User: The target is an acylphosphatase from Agarivorans: MFCLKALAKGKVQGVGYRYHTQLKALKLDLVGYAKNLDSGDVEVVAEGEEAKLLELLSHLHQASPYAAVQEVKTLKMLPIEQLSYSGFNTY

The starting nanobody, numbered sequentially along the chain: EVQLVESGGGLVQPGGSLRLSCVGSGRASISGSTGWYRQAPGQEPEFLARILLGGLILYADSVKGRFTISRDLAKSTVYLQMDYLKPEDTAVYYCNAYNYDTKESAWGQGTQVTVSS

Structure prediction before any mutation:
Amino acid sequence: MFCLKALAKGKVQGVGYRYHTQLKALKLDLVGYAKNLDSGDVEVVAEGEEAKLLELLSHLHQASPYAAVQEVKTLKMLPIEQLSYSGFNTY
Amino acid sequence: EVQLVESGGGLVQPGGSLRLSCVGSGRASISGSTGWYRQAPGQEPEFLARILLGGLILYADSVKGRFTISRDLAKSTVYLQMDYLKPEDTAVYYCNAYNYDTKESAWGQGTQVTVSS
Repeated sequence: MFCLKALAKGKVQGVGYRYHTQLKALKLDLVGYAKNLDSGDVEVVAEGEEAKLLELLSHLHQASPYAAVQEVKTLKMLPIEQLSYSGFNTY
Repeated sequence: EVQLVESGGGLVQPGGSLRLSCVGSGRASISGSTGWYRQAPGQEPEFLARILLGGLILYADSVKGRFTISRDLAKSTVYLQMDYLKPEDTAVYYCNAYNYDTKESAWGQGTQVTVSS
């Protein structure tokens, strides 16, 4: 299992981005969160199978029809032995 | 027992290039998911690049366009080609291999890269 941390930049707050990200993560059996940052970015942390994390990462470029995603930065991709979350939440 | 050995570090001028090697041995396998990380003094470890089972590649944004990961399965080796090196690339560079069957990872001992004029 891996922990992915990504940063979504652009018009990504107030456009349903975190909600659509949450829905996709749940369909992929991933745990973690999507969080609005004071910078205007969305931070996404997801944990689970490597292949499912890559599907989520691909989705982050277009997660909401109302978002204008400029960039998705991959900040972390770390091997883990245990999940750190029990669901996928928005903040 | 899982063993990984990094090599190819050294002193280089800004703008220069280095190629790092990560050689797997024993029960170590680089055929699964293998990646490169670095740690500078006083900082947390940083993800750089990972080559996955099936050959998919993921790069950290900080090194896209300058670093290239590749794998030679016949030599049990994963490479990190580093171009246009900057002083901020100074760190100890580590490789990590993840075994999908055992669900365990292994780390190498690290190789020092120093970029200084």

All structures and binding effects here are computed estimates, untested by experiment.

Claim: the variant with binder edits L58A and Y98P is predicted to bind about as well as the starting sequence. True or false?

Expert: False; predicted binding is far worse. In the parent, CDR2's Leu58 rests against target Thr74 and Met77, while CDR3's Tyr98 meets target Phe2 and hydrogen-bonds to the Met1 backbone. The variant has no reliable docked arrangement. Both edits remove hydrophobic surface, and proline restricts the backbone, but their effects cannot be separated.

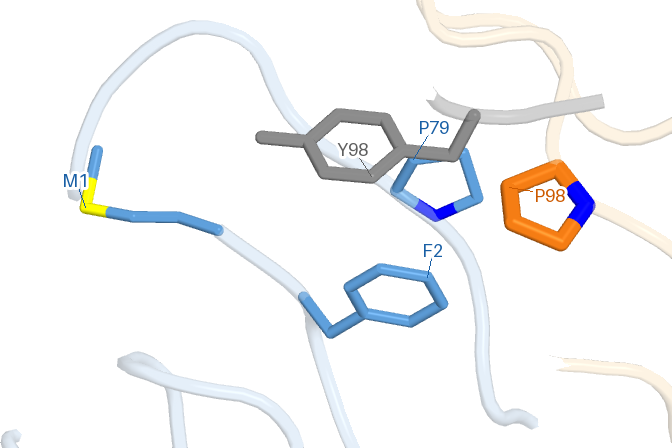
Y98P near target Met1, Phe2 and Pro79, with the old side chain gray, the new one orange and target residues blue. The close-ups each come from a single predicted structure, whose polar contacts are dashed; the text counts only contacts that most of the models share.

User: Quick check on E104R: predicted gain, loss, or wash?

Expert: A gain. Glu104 in CDR3 has no lasting target contact, whereas arginine forms a salt bridge with Glu81 in a target loop. Reversing the charge probably suits this acidic neighbor. This variant becomes the parent sequence.

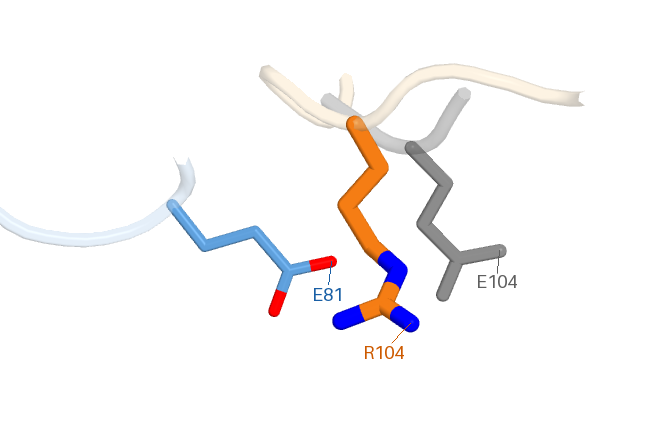
E104R with target Glu81.

User: Give a verdict on L52I with L53K: tighter, looser, or the same predicted binding?

Expert: Tighter, and both edits carry forward. In CDR2, Ile52 lies against the target's helical Glu50 and Leu54, just as leucine does, and neither residue at binder position 53 holds a contact. The contacts don't explain the gain, and neither edit can take sole credit.

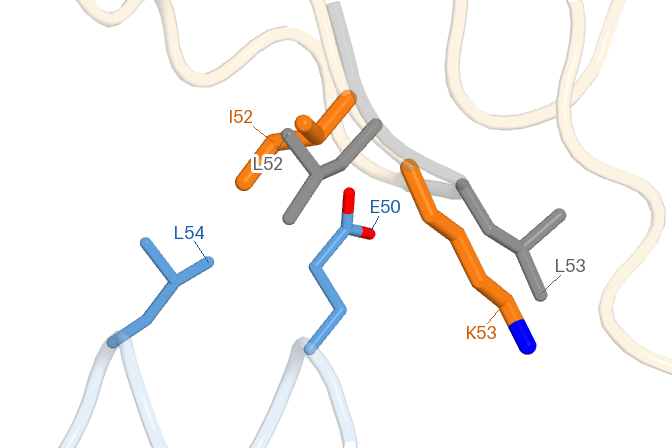
L52I and L53K with target Glu50 and Leu54.

User: Is Y98H expected to harm or help the complex?

Expert: Harm it, greatly. Histidine still meets target Phe2 but loses the hydrogen bond to the Met1 backbone, while binder Leu58 picks up target Leu57. Either the missing bond or the smaller, more polar ring could be responsible.

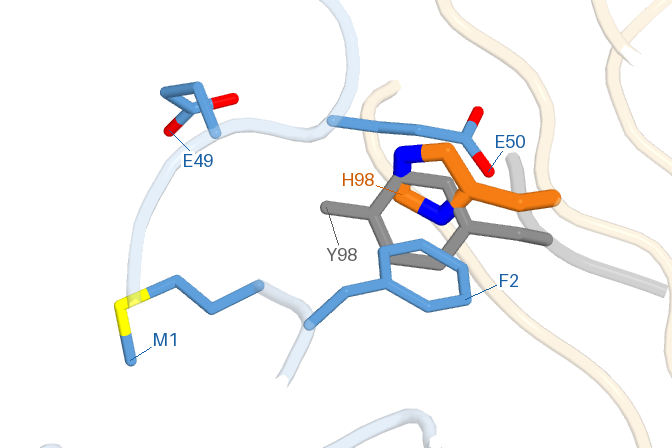
Y98H with target Met1, Phe2, Glu49 and Glu50.

User: Claim: S33F leaves predicted binding about equal to the parent's. True or false?

Expert: False; it is far worse. Ser33 in CDR1 hydrogen-bonds to target Glu50, and with phenylalanine no dependable complex emerges. The ring cannot donate that bond and may be too bulky.

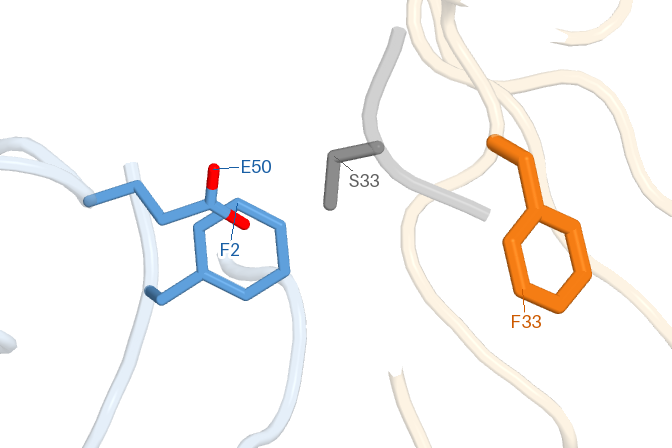
S33F laid onto the parent's pose, with target Phe2 and Glu50.

User: And S33D: gain, loss, or wash in the predictions?

Expert: A large loss, again without a trustworthy pose. Aspartate is fairly small, but it replaces a hydrogen-bond donor with a negative charge, which target Glu50 probably repels.

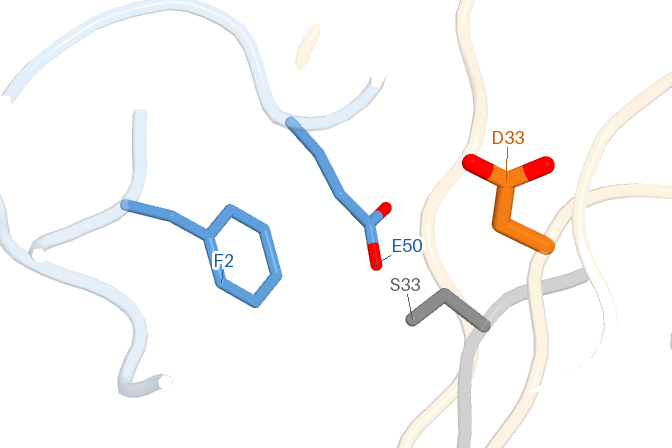
S33D with target Phe2 and Glu50.

User: Your verdict on Y98F: is modeled binding tighter, looser, or the same?

Expert: About the same, so the parent keeps Tyr98. Phenylalanine preserves the contact with target Phe2 and gives up the hydrogen bond to Met1. That bond therefore looks dispensable, and histidine's poor showing more likely reflects its smaller, more polar ring.

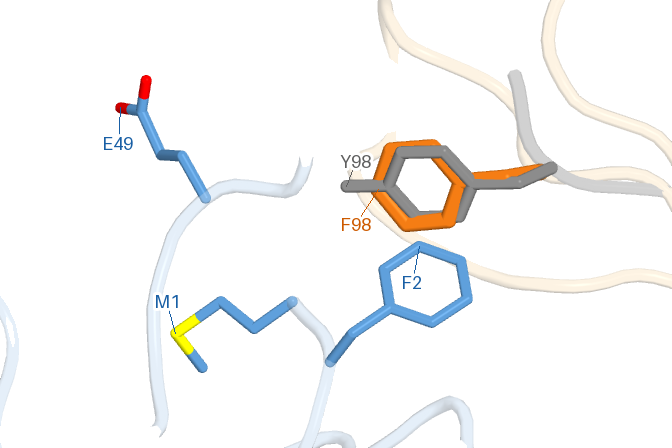
Y98F with target Met1, Phe2 and Glu49.

User: Is K53S with L58F predicted to be harmful or helpful?

Expert: Very harmful. Binder position 53 stays out of contact, but Phe58 leaves target Thr74 and Met77 for Leu54. The framework's Phe47 and Asp61 lose target Lys76 and Lys73, respectively, although binder Tyr98 gains Pro79 and Trp107 gains Leu78. The ring may fit poorly against the target strand, but this pair doesn't isolate it.

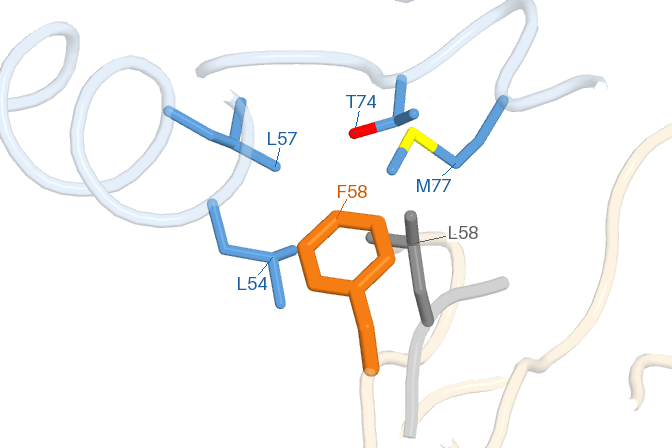
L58F with target Leu54, Leu57, Thr74 and Met77.

User: Claim: the S105R variant and the parent are expected to bind about equally. True or false?

Expert: False; the variant is far worse. Ser105 in CDR3 only grazes target Pro79. Arginine lies against it, hydrogen-bonds to its backbone and forms a salt bridge with target Glu81. However, binder Leu58 trades target Thr74 and Met77 for Leu54 and Leu57, and binder Phe47 loses Lys76, while Asp61 gains a hydrogen bond to the target's Val72 backbone. The new contacts seem to come at the expense of more valuable packing.

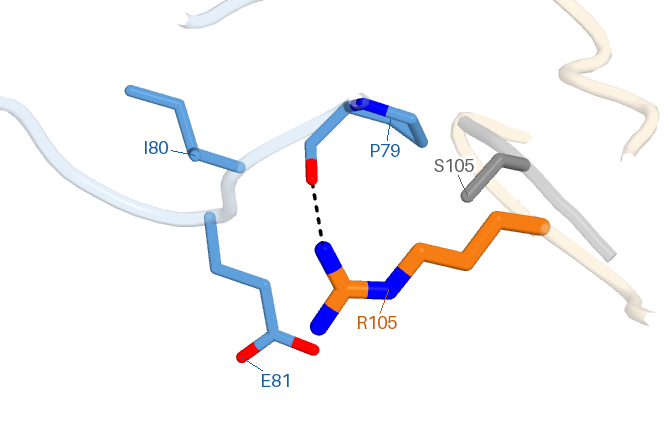
S105R with target Pro79, Ile80 and Glu81.

User: Quick check on L58Y: computed gain, loss, or wash?

Expert: A large loss, and the pose shifts. Tyrosine abandons target Thr74 and Met77, meeting target Leu54 and Ser58 and hydrogen-bonding to the Leu54 backbone. Binder Ile52 gains target Ala51, Phe47 loses target Lys76, and Asp61 moves from target Glu71 and Lys73 to His61. This single edit suggests that an aromatic ring doesn't fit where leucine sits.

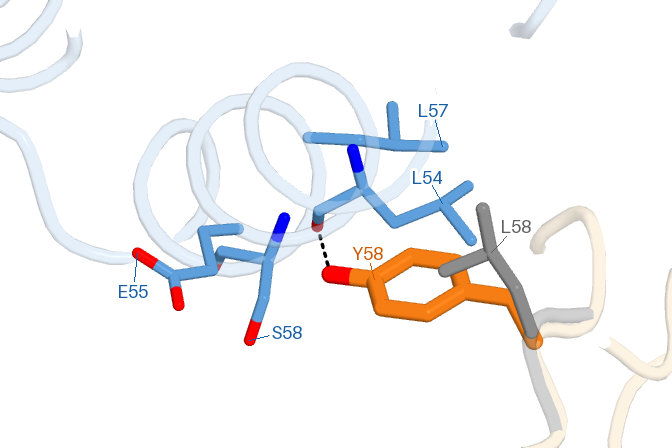
L58Y with target Leu54, Glu55, Leu57 and Ser58, the old binder laid onto the new pose.

User: A verdict on L56F: tighter, looser, or unchanged in the model?

Expert: Tighter. Leu56 in CDR2 only brushes Leu54 on the target helix, while phenylalanine settles against it. The larger side chain probably covers hydrophobic surface that leucine scarcely reaches. Phe56 joins the parent sequence.

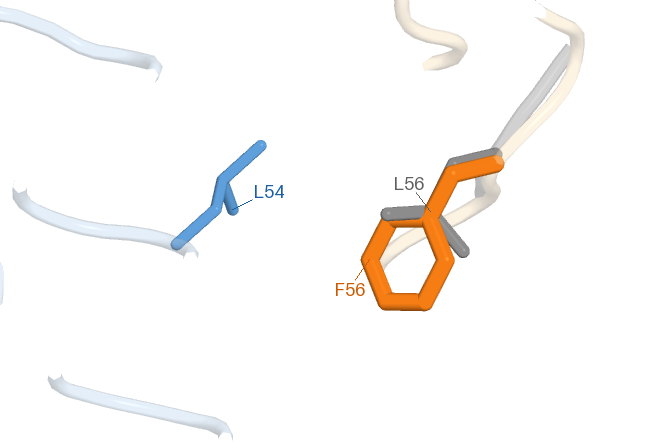
L56F with target Leu54.

User: Does S105N harm or help the predicted complex?

Expert: Neither; it is roughly neutral, and Ser105 stays. Asparagine makes fuller contact with target Pro79, to no clear benefit. This position apparently accommodates a modest neutral side chain more easily than a long, charged one.

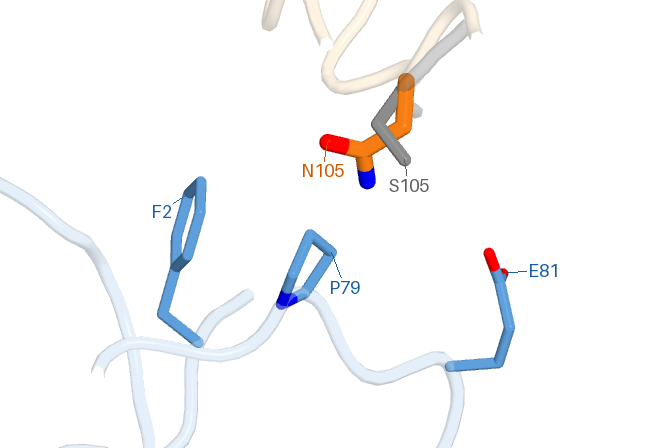
S105N with target Phe2, Pro79 and Glu81.

User: Claim: Y100R and the parent have about equal predicted binding. True or false?

Expert: True, so the parent is unchanged. Tyr100 in CDR3 lies against target Glu50 and hydrogen-bonds to it, whereas arginine merely skims target Ala51. The tyrosine contacts seem replaceable, perhaps because a positive charge near this acidic patch compensates.

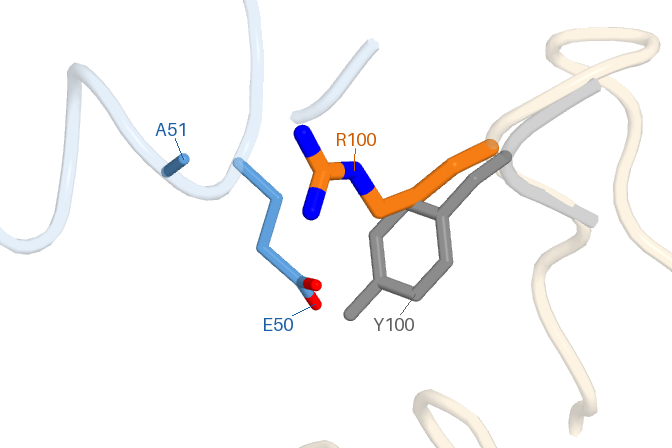
Y100R with target Glu50 and Ala51.

User: What about Y59E: predicted gain, loss, or wash?

Expert: A wash, and Tyr59 stays. Both side chains at this CDR2 position make only glancing contact with target Thr74, which probably explains why such different chemistry matters so little.

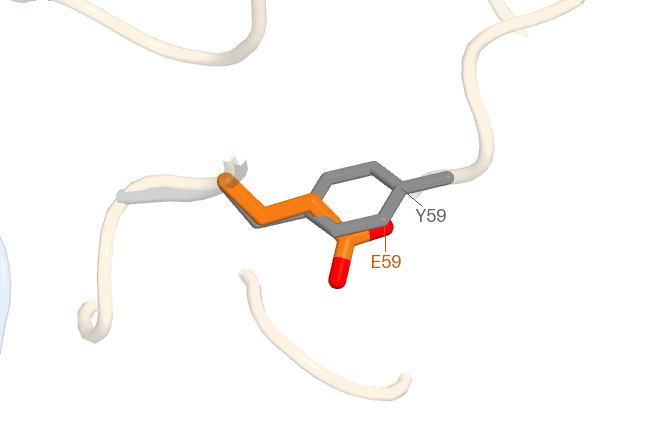
Y59E, with no target residue close enough to be drawn.

User: Give a verdict on S33D with F56W: tighter, looser, or the same expected binding?

Expert: Far looser. In the parent, Ser33 bonds to target Glu50 and Phe56 covers target Leu54, but the variant has no convincing pose. S33D alone has this effect in an earlier parent, so the result says little about tryptophan.

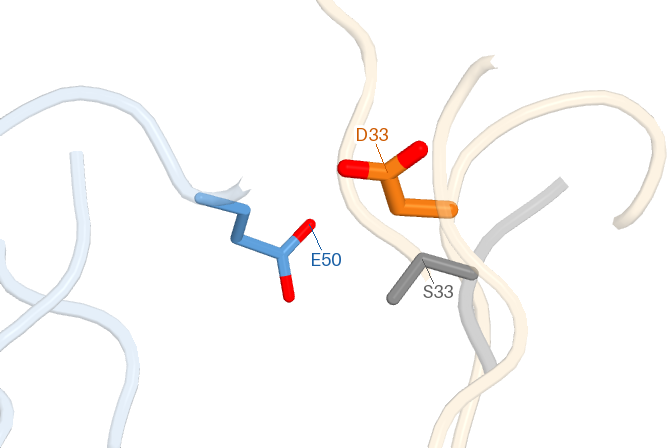
S33D with target Glu50.

User: Is S33R harmful or helpful, according to the predictions?

Expert: Strongly harmful. Arginine could in principle replace serine's hydrogen bond to target Glu50 with a salt bridge, yet the model finds no reliable docking. Together with phenylalanine and aspartate, it suggests that this spot needs a small, neutral donor.

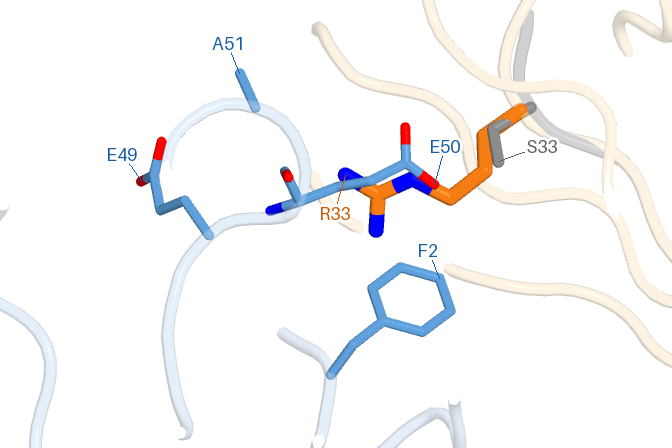
S33R laid onto the parent's pose, with target Phe2, Glu49, Glu50 and Ala51.

User: Claim: L58F with K103S is predicted to bind about as well as the parent. True or false?

Expert: False; it is far worse. Ser103 in CDR3 loses lysine's faint contact with target Met1 and Glu49, and Phe58 again leaves target Thr74 and Met77 for Leu54. Binder Phe47 trades target Lys76 for Thr74, and Tyr37 loses target Pro79. Binder Asp61 leaves target Glu71 and hydrogen-bonds to His61 and the Val72 backbone. The edits aren't separated, but the resemblance to L58Y points toward position 58.

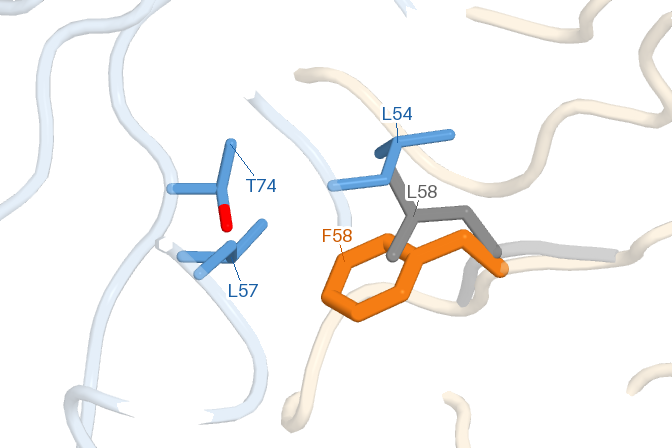
L58F with target Leu54, Leu57 and Thr74, the old binder laid onto the new pose.

User: Which design comes out best overall?

Expert: The one carrying L52I, L53K, L56F and E104R, which has a confidently modeled interface and is predicted to bind far better than the start.

Its sequence is: EVQLVESGGGLVQPGGSLRLSCVGSGRASISGSTGWYRQAPGQEPEFLARIIKGGFILYADSVKGRFTISRDLAKSTVYLQMDYLKPEDTAVYYCNAYNYDTKRSAWGQGTQVTVSS

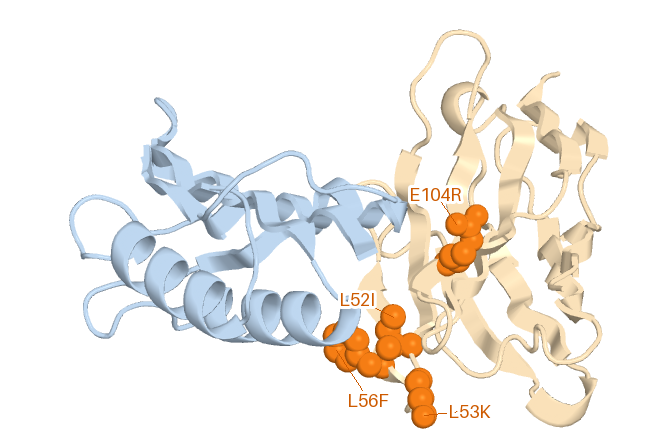
The whole final complex, with the target pale blue, the binder pale orange and side chains that differ from the start as orange spheres.

User: What does this target want from a binder?

Expert: At the target helix, the predictions favor a small, neutral donor, Ser33, for Glu50, which also forms a salt bridge with binder Arg50. They favor hydrophobic cover for target Leu54 from Ile52 and Phe56. Against target Phe2, binder position 98 does best with tyrosine or phenylalanine.

Along the target strand, they favor Leu58 against Thr74 and Met77. The framework supports it, with Tyr37, Phe47 and Trp107 covering the target's Lys76 to Pro79, and Glu44 and Asp61 pairing with target Lys76 and Lys73. Arginine is favored over glutamate at binder position 104, although its bridge to target Glu81 is not among the final model's contacts.

Binder positions 59 and 100 tolerate the edits tried. The predictions argue against bulk or charge at 33, aromatic rings at 58, histidine at 98 and arginine at 105. New contacts appear to be a poor trade when they pull the binder off the target strand.